# Substitutions in an antibody against a BspA family protein

The target is a bacterial BspA family leucine-rich repeat surface protein.

Target sequence: MGGMFDGASAFNQDISNWNVSSVTDMGGMFYRASDFNQDISGWNVVNVTEMGSMFYRASSFNQDLSNWNVSSVSSCSDFSTYSGITNTPLPTFTNCSP

Starting antibody Fv, numbered sequentially along each chain: VH: QVQLQESGPGLVKPSETLSLTCTVSGFTGSFGYFHWVRQAPGKGLEWLGVISRGGDTVYNTPFTSRLTISVDTSKNQFSLKLSSVTAADTAVYYCARGTPEIFEHWGQGTLVTVSS VL: EIVLTQSPDFQSVTPKEKVTITCRASQSISNFLHWYQQKPDQSPKLLIKHVSTLLSGIPSRFSGSGSGTDFTLTINSLEAEDAATYYCQQILTTPFTFGQGTKLEIK

Modelled complex:
């Protein structure tokens, strides 16, 4: 599911309706997706255990993800570092430090 | 605590393939990016490439025709093969793990000498 | 590729002195720069990420500054254990590249 390097920079398709409820690893998923800003706040992420660098350098991304249930996430370093998230609350991580 | 250990032959003949394995221990998570970096004797650091646990790779441009990095997630190992080596490939080879851009954990390094 | 040029290549230093090492990039790399320490016969150790963020366990005498093309690593009161070679690294884009290194030796 994750993007890698320059190939993801133009991606900004509406994926809000994707069923991600069985996904366990979202690490690096929007890494360097510099144009991405679709509203994925409705995603069911309850089974995800890995979110490290998920929005790292996603410079246009600025969606409110604070309602995500991230209680299963054990790795989330640099979750949104250098993203477009500036004043928007992050998900409440309890088992790692974003 | 995450630990990395490089292993492989310390001596390789010119024109043959250099082959190294990095074994990762103390790591139970799914996320990680694994880098190879080398350092010729008395010289600086040269990044060779990176692989994700899913097998996606990016190689430094001069090495794209000779370098293969692979991962075996069942053994927590990743490997490097560098074909057609010359004396210029003599170096200490380091493996490192972290995010795509942050090389947080490093192995001890292993010297590989290319000599006939 | 992005070339990083460090200055000086070598410096002989006295304990307790303030030491400054510079790194200049051939083009703007914003804040995508790391600093490493490498002691003799050891692997590199990440000291500072993203210009100024110290890694856990790194003494507060180390600090980093700069942006764009000009970056500085500072050791505010040098200790004998700080004798090492220091490298900057850019991580704006692949290939990730390192500066040529700055060797610090104790007088």
């Amino acid at each position: 599911m994750g993007g890698m390097f320059d190939g993801a920079s133009a991606f900004n398709q509406d994926i809000s309706n994707w069923n991600v409820s069985s996904v366990t690893d979202m690490g690096g998923m929007f890494y360097r997706a510099s144009d991405f800003n679709q509203d994925i706040s409705g995603w069911n992420v309850v089974n995800v255990t890995e979110m490290g660098s998920m929005f790292y350098r996603a410079s246009s991304f600025n969606q409110d993800l604070s309602n995500w249930n991230v209680s299963s996430v054990s790795s989330c370093s640099d979750f949104s570092t250098y993203s477009g998230i500036t004043n928007t609350p992050l998900p409440t991580f309890t088992n790692c430090s974003p | 605590q995450v630990q990395l250990q490089e292993s492989g032959p310390g001596l390789v003949k010119p024109s043959e393939t250099l082959s190294l394995t990095c074994t990762v221990s103390g790591f139970t998570g799914s996320f990680g990016y694994f880098h190879w970096v080398r350092q010729a004797p008395g010289k600086g650091l040269e990044w060779l490439g990176v692989i994700s646990r899913g097998g996606d790779t990016v190689y430094n441009t001069p090495f794209t025709s000779r370098l293969t990095i692979s991962v075996d997630t069942s053994k927590n190992q990743f490997s490097l093969k560098l074909s057609s080596v010359t004396a210029a490939d003599t170096a200490v080879y380091y493996c490192a793990r972290g995010t795509p851009e942050i090389f947080e954990h490093w192995g001890q390094g292993t010297l590989v000498t290319v000599s006939s | 590729e992005i070339v990083l040029t460090q200055s000086p290549d070598f410096q002989s230093v006295t304990p307790k002195e303030k030491v400054t090492i510079t790194c200049r990039a051939s083009q703007s790399i914003s804040n995508f720069l790391h600093w490493y320490q490498q002691k003799p016969d050891q692997s590199p150790k990440l000291l500072i990420k993203h210009v100024s963020t110290l890694l856990s366990g790194i003494p507060s005498r180390f600090s980093g500054s700069g942006s764009g093309t000009d970056f500085t690593l500072t050791i505010n009161s040098l200790e004998a254990e700080d004798a090492a070679t220091y490298y900057c690294q850019q991580i704006l884009t692949t290939p990730f590249t390192f500066g040529q290194g700055t060797k610090l030796e104790i007088k």

Every structure here, like every gain, loss or lack of effect, is computed rather than measured.

## The first and second CDR loops, with CDR-L3

The first mutant changes heavy-chain aspartate 56 to phenylalanine and light-chain isoleucine 91 to glutamine. Asp56, in CDR-H2, grazes target Met4, while Ile91, in CDR-L3, makes a backbone hydrogen bond to target Arg57. Predicted binding is reduced, so the starting design remains the template, the design on which mutants are built. The complex cannot be modelled reliably, leaving the cause open.

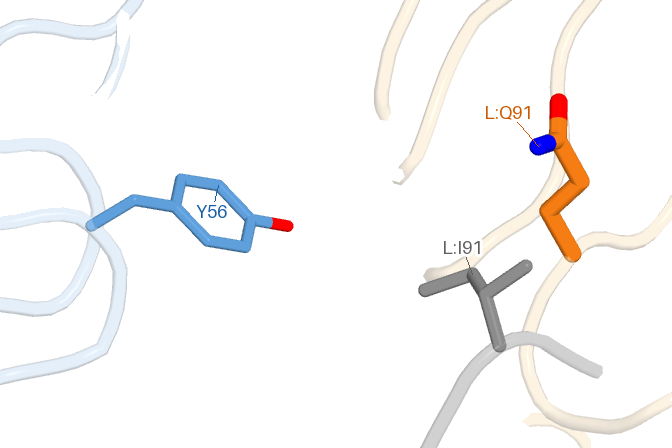
Light-chain isoleucine 91 to glutamine near target Tyr56, with the old side chain gray, the new one orange and the target blue. The close-ups each come from a single predicted structure, whose polar contacts are dashed; only those that persist from model to model count as bonds in the text.

Next, heavy-chain phenylalanine 31 to histidine is paired with light-chain histidine 50 to leucine. Phe31, in CDR-H1, lies against target Gly27, Glu50 and Gly52; His50, in CDR-L2, contacts target Tyr56 and Tyr82 and hydrogen bonds to the former. The pair is predicted to be strongly deleterious, and no dependable binding geometry emerges. Glycines probably leave a flat surface suited to a phenyl ring, and leucine's side chain cannot hydrogen bond, so either substitution could be responsible.

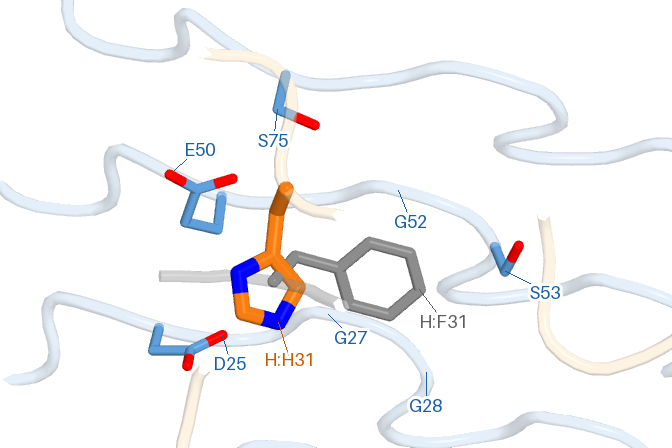
Heavy-chain phenylalanine 31 to histidine, with target residues including Gly27, Glu50 and Gly52.

Light-chain asparagine 31 to methionine replaces a CDR-L1 residue that rests against target Tyr82 and hydrogen bonds to it. Predicted binding is essentially unchanged, and the template stays. Methionine only brushes the ring, suggesting that the original bond adds little.

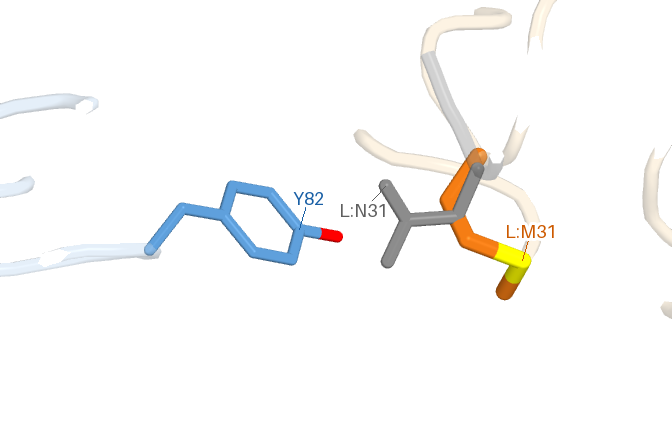
Light-chain asparagine 31 to methionine beside target Tyr82.

In CDR-H2, heavy-chain valine 58 to leucine lengthens a side chain that contacts target Phe5. The substitution is predicted to be neutral and is not kept. Leucine reaches both Met4 and Phe5 on a target helix, which apparently accepts either aliphatic residue.

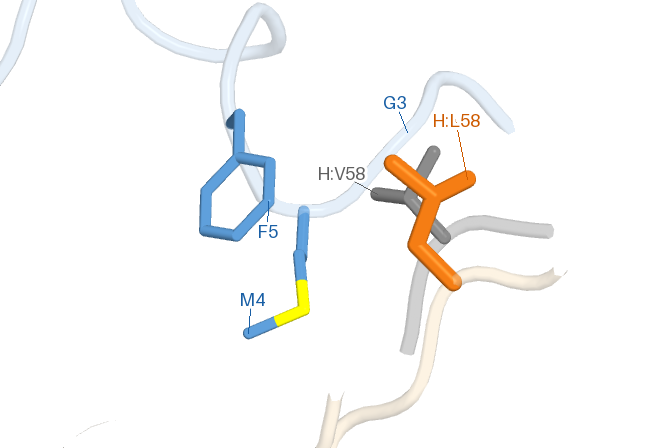
Heavy-chain valine 58 to leucine beside target Gly3, Met4 and Phe5.

## CDR-H3 and the light-chain aromatics

Heavy-chain isoleucine 102 to asparagine comes with light-chain asparagine 31 to alanine. Ile102, in CDR-H3, scarcely reaches target Asp78, and Asn31 bonds to target Tyr82. This mutant is superior by the score and becomes the template. Heavy-chain Asn102 now hydrogen bonds to Asp78, while light-chain Ala31 keeps only a glancing contact with Tyr82. An amide plausibly suits a neighbouring carboxylate, but neither substitution is tested alone.

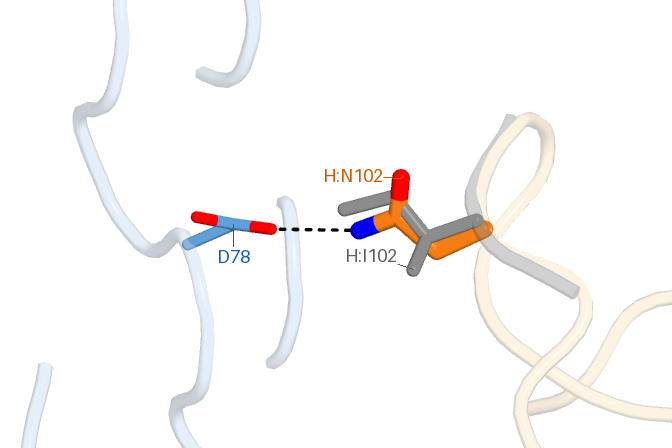
Heavy-chain isoleucine 102 to asparagine beside target Asp78.

Heavy-chain glutamate 101 to leucine alters the adjacent position. Glu101 lies against target Tyr31, Tyr56 and Arg57, hydrogen bonding to the tyrosines and forming a salt bridge with the arginine. Predicted binding is greatly reduced, and the mutant is dropped. Its placement is uncertain, but leucine can supply neither the charge nor the acceptor oxygens, which likely explains the loss.

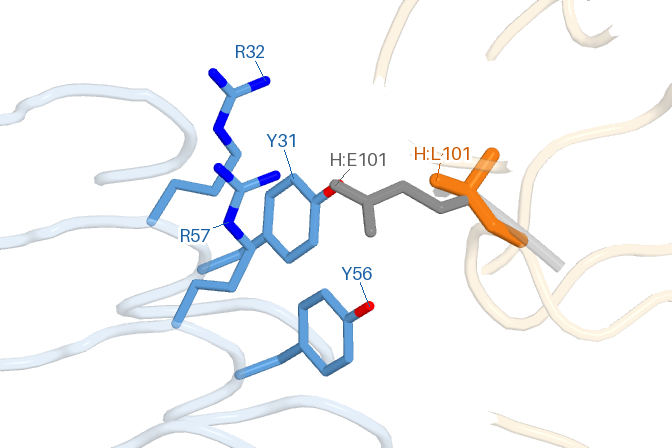
Heavy-chain glutamate 101 to leucine among target Tyr31, Arg32, Tyr56 and Arg57.

Two light-chain substitutions follow, phenylalanine 32 to aspartate and histidine 50 to threonine. Phe32 leans on target Arg57 and Tyr82, and His50 on target Tyr56 and Tyr82. The mutant is far inferior to the template by the score and yields no trustworthy complex. Small polar residues presumably cannot replace the broad faces of the rings, even though aspartate could in principle pair with arginine.

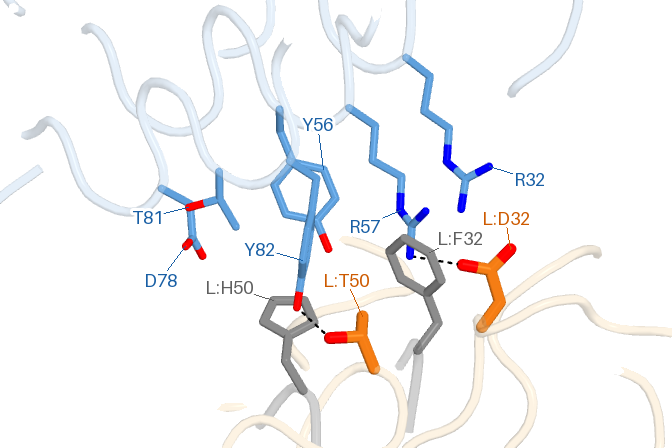
Light-chain phenylalanine 32 to aspartate and histidine 50 to threonine, with target residues including Tyr56, Arg57 and Tyr82.

Light-chain phenylalanine 32 to tyrosine adds a hydroxyl to the ring facing target Arg57 and Tyr82. It is predicted to boost binding and joins the template. Tyrosine keeps the same partners, so its own contacts do not explain the gain. A small shift of the antibody may contribute: heavy-chain Thr28 and Ser30 gain hydrogen bonds to target Glu50 and Asp25, respectively, while light-chain His50 loses its bond to target Tyr56.

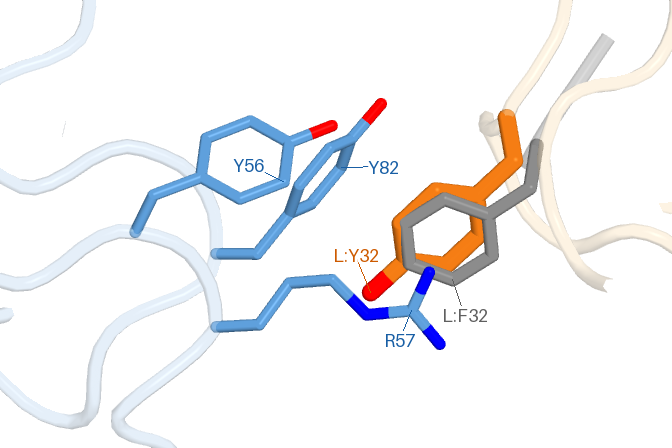
Light-chain phenylalanine 32 to tyrosine beside target Tyr56, Arg57 and Tyr82.

## Around target Asp25 and Asp78

Heavy-chain serine 30 to asparagine replaces a CDR-H1 residue that holds target Asp25 through both side-chain and backbone hydrogen bonds. The substitution is predicted to be deleterious and is discarded. Only the backbone bond survives, suggesting that the short hydroxyl fits this spacing better than a longer amide.

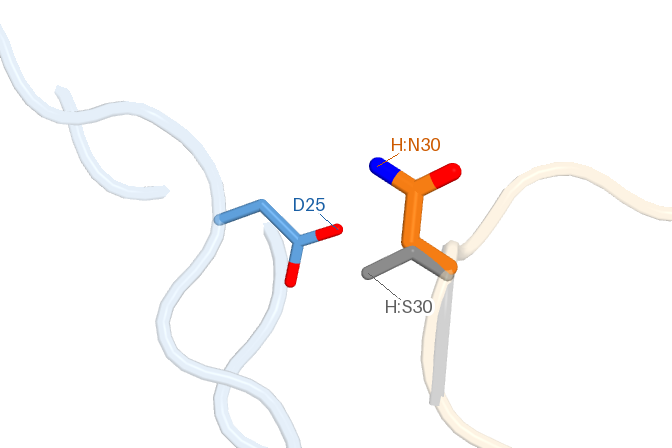
Heavy-chain serine 30 to asparagine beside target Asp25.

In the heavy chain, asparagine 102 to valine is combined with phenylalanine 103 to methionine. Asn102 bonds to target Asp78, whereas Phe103 has no persistent target partner. Predicted binding is reduced, leaving the template as it is. Valine gives up the bond, methionine makes no lasting contact, and heavy-chain Tyr33 loses touch with target Phe5 and Tyr31. Either the missing bond or altered support for the loop could be the cause.

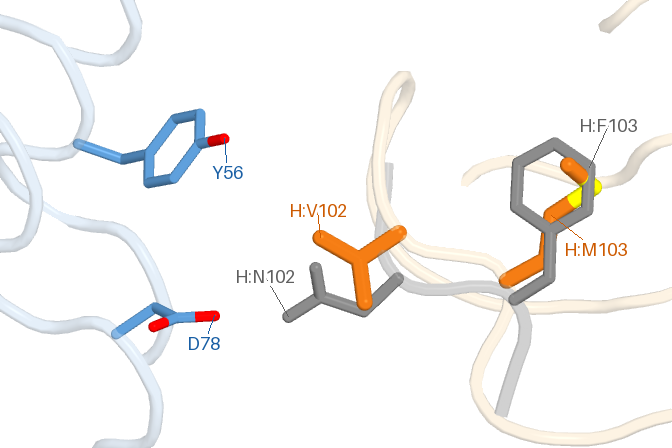
Heavy-chain asparagine 102 to valine and phenylalanine 103 to methionine, with target Tyr56 and Asp78.

Heavy-chain serine 30 to asparagine returns, now with heavy-chain glycine 32 to threonine. Ser30 bonds to target Asp25, and Gly32 has no stable contact. The combination is predicted to be neutral and is not adopted. Asn30 again lacks the side-chain bond and Thr32 finds no steady partner, but heavy-chain Pro100 now reaches target Phe5. Since Asn30 alone is unfavorable, threonine appears to compensate, perhaps by restricting the loop's shape.

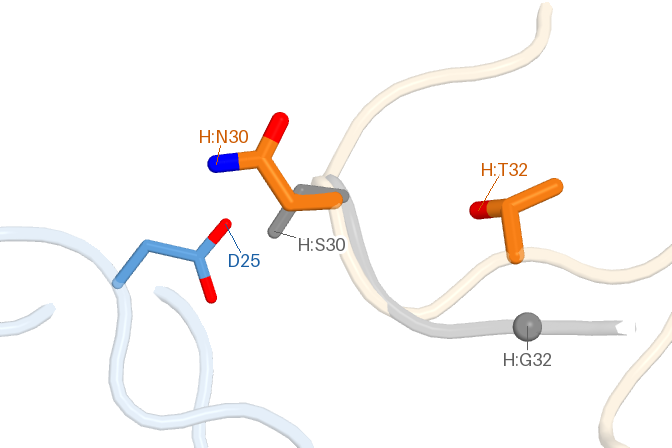
Heavy-chain serine 30 to asparagine and glycine 32 to threonine, with target Asp25.

## The target's N-terminal region and the CDR-H3 site

Heavy-chain threonine 57 to tryptophan accompanies light-chain isoleucine 91 to serine. In this template Thr57 skims target Met4, and Ile91 lightly meets target Tyr56 and Arg57. Together the substitutions are predicted to diminish binding sharply, and neither is kept. Trp57 settles against target Met1 and Gly2, and Ser91 makes a backbone hydrogen bond to Arg57. However, heavy-chain Thr28 loses target Glu50, and heavy-chain Phe31 moves off target Tyr31 and Ser53, so the new contacts may come at the cost of the overall fit.

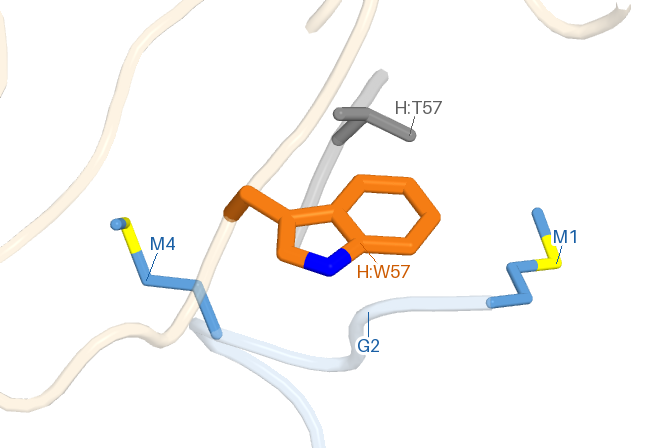
Heavy-chain threonine 57 to tryptophan beside target Met1, Gly2 and Met4.

Heavy-chain proline 100 to arginine replaces a CDR-H3 ring nestled against target Tyr31 and Tyr56. By the score, the mutant is inferior to the template. Arg100 contacts Tyr31 and makes a backbone hydrogen bond to it, but also presses against target Arg32. Repulsion between the positive charges, and the loss of proline's rigidity, probably outweigh the new bond.

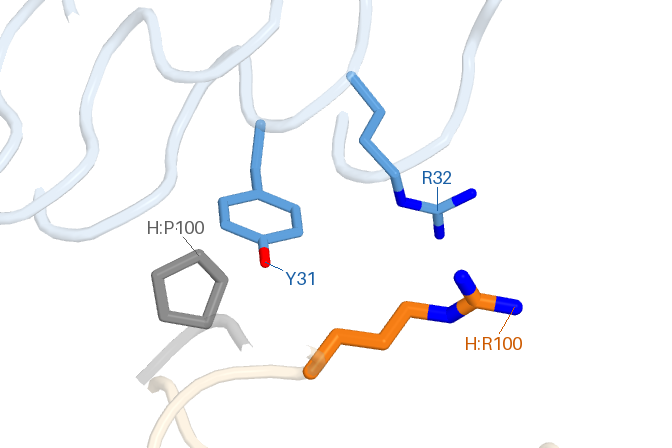
Heavy-chain proline 100 to arginine near target Tyr31 and Arg32, with the old binder laid onto the new pose.

Another heavy-chain mutant joins glycine 32 to threonine with asparagine 102 to valine. Of the old residues, only Asn102 steadily engages the target, at Asp78. Predicted binding is improved, and both substitutions enter the template. Val102 hardly meets Asp78 and Thr32 has no lasting contact, yet heavy-chain Pro100 again gains target Phe5. Both threonine mutants thus point to an indirect benefit from Thr32, and the Asn102 bond appears dispensable here. Heavy-chain Tyr33 loses the same contacts as in the Met103 mutant, so those losses do not explain either outcome.

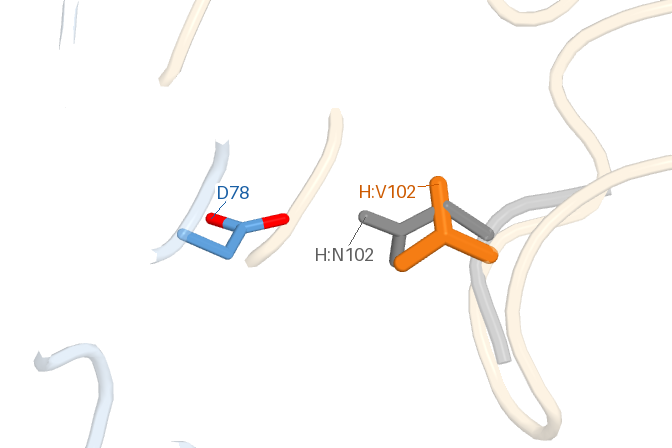
Heavy-chain asparagine 102 to valine beside target Asp78.

Heavy-chain valine 58 to tryptophan enlarges a residue that now contacts target Met4 and Phe5. This is predicted to diminish binding, so valine stays. Trp58 meets target Met1 and Met4 instead, while heavy-chain Val50 and light-chain Thr94 both lose Phe5. Given that leucine is tolerated in an earlier template, the indole is probably too bulky and pushes the helix away.

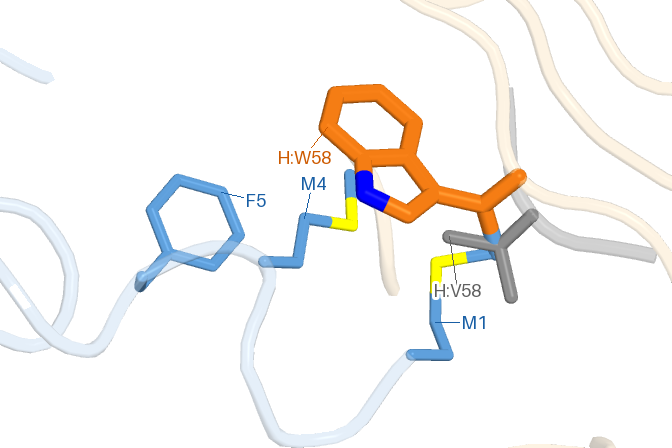
Heavy-chain valine 58 to tryptophan beside target Met1, Met4 and Phe5.

Heavy-chain tyrosine 33 to glycine is paired with heavy-chain glutamate 101 to asparagine. Tyr33 covers target Met4; Glu101 bonds to target Tyr31 and Tyr56 and now forms salt bridges with target Arg32 and Arg57. The pair is predicted to be severely deleterious and is rejected. No reliable structure results. Losing the charge is a likely cause, consistent with the Leu101 mutant, though removing the ring may also matter.

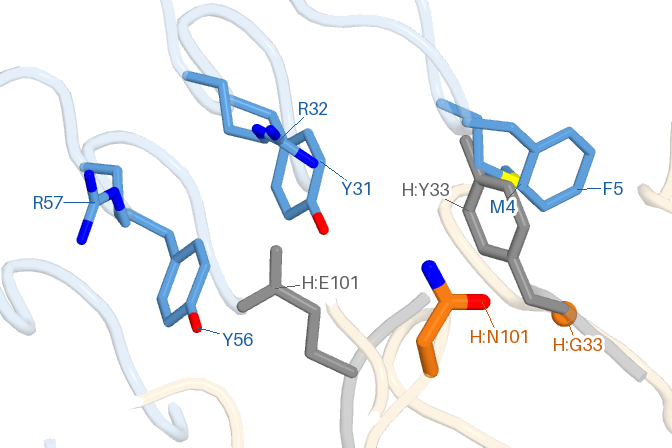
Heavy-chain tyrosine 33 to glycine and glutamate 101 to asparagine, with target residues including Met4, Tyr31, Arg32, Tyr56 and Arg57.

## The whole interface

The best design carries heavy-chain Thr32 and Val102 with light-chain Ala31 and Tyr32. It is far superior to the start by the score, and its interface is modelled with confidence.

Final sequence: VH: QVQLQESGPGLVKPSETLSLTCTVSGFTGSFTYFHWVRQAPGKGLEWLGVISRGGDTVYNTPFTSRLTISVDTSKNQFSLKLSSVTAADTAVYYCARGTPEVFEHWGQGTLVTVSS VL: EIVLTQSPDFQSVTPKEKVTITCRASQSISAYLHWYQQKPDQSPKLLIKHVSTLLSGIPSRFSGSGSGTDFTLTINSLEAEDAATYYCQQILTTPFTFGQGTKLEIK

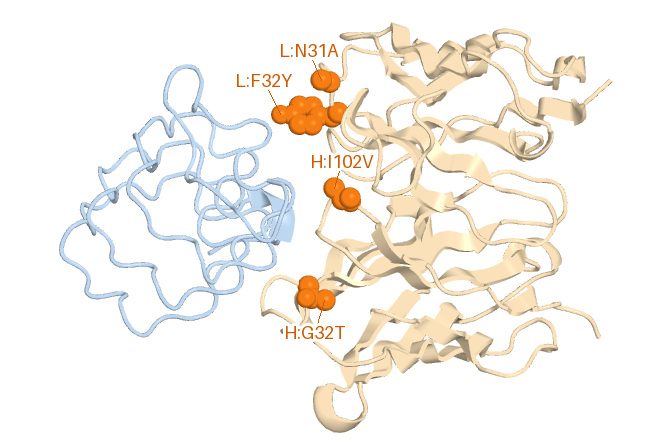
The final complex, with the target pale blue, the binder pale orange and side chains that differ from the start as orange spheres.

The predictions favor glutamate at heavy-chain 101, where one carboxylate serves target Tyr31, Arg32, Tyr56 and Arg57. They favor rings around it: light-chain Tyr32 and His50 against target Tyr82, heavy-chain Pro100 against target Phe5 and Tyr31, and heavy-chain Phe31 over target Gly27 and Gly28. Heavy-chain 30 does best with a short hydroxyl for target Asp25, heavy-chain 58 with a modest aliphatic side chain for target Met4 and Phe5, and heavy-chain 32 apparently with threonine. Light-chain Lys49 pairs with target Asp78 but is never varied, while light-chain 31 and heavy-chain 102 accept several residues.

The predictions disfavor removing the central negative charge, exchanging the contacting rings for smaller residues, placing a positive charge beside target Arg32, and crowding the target's N-terminal helix with tryptophan.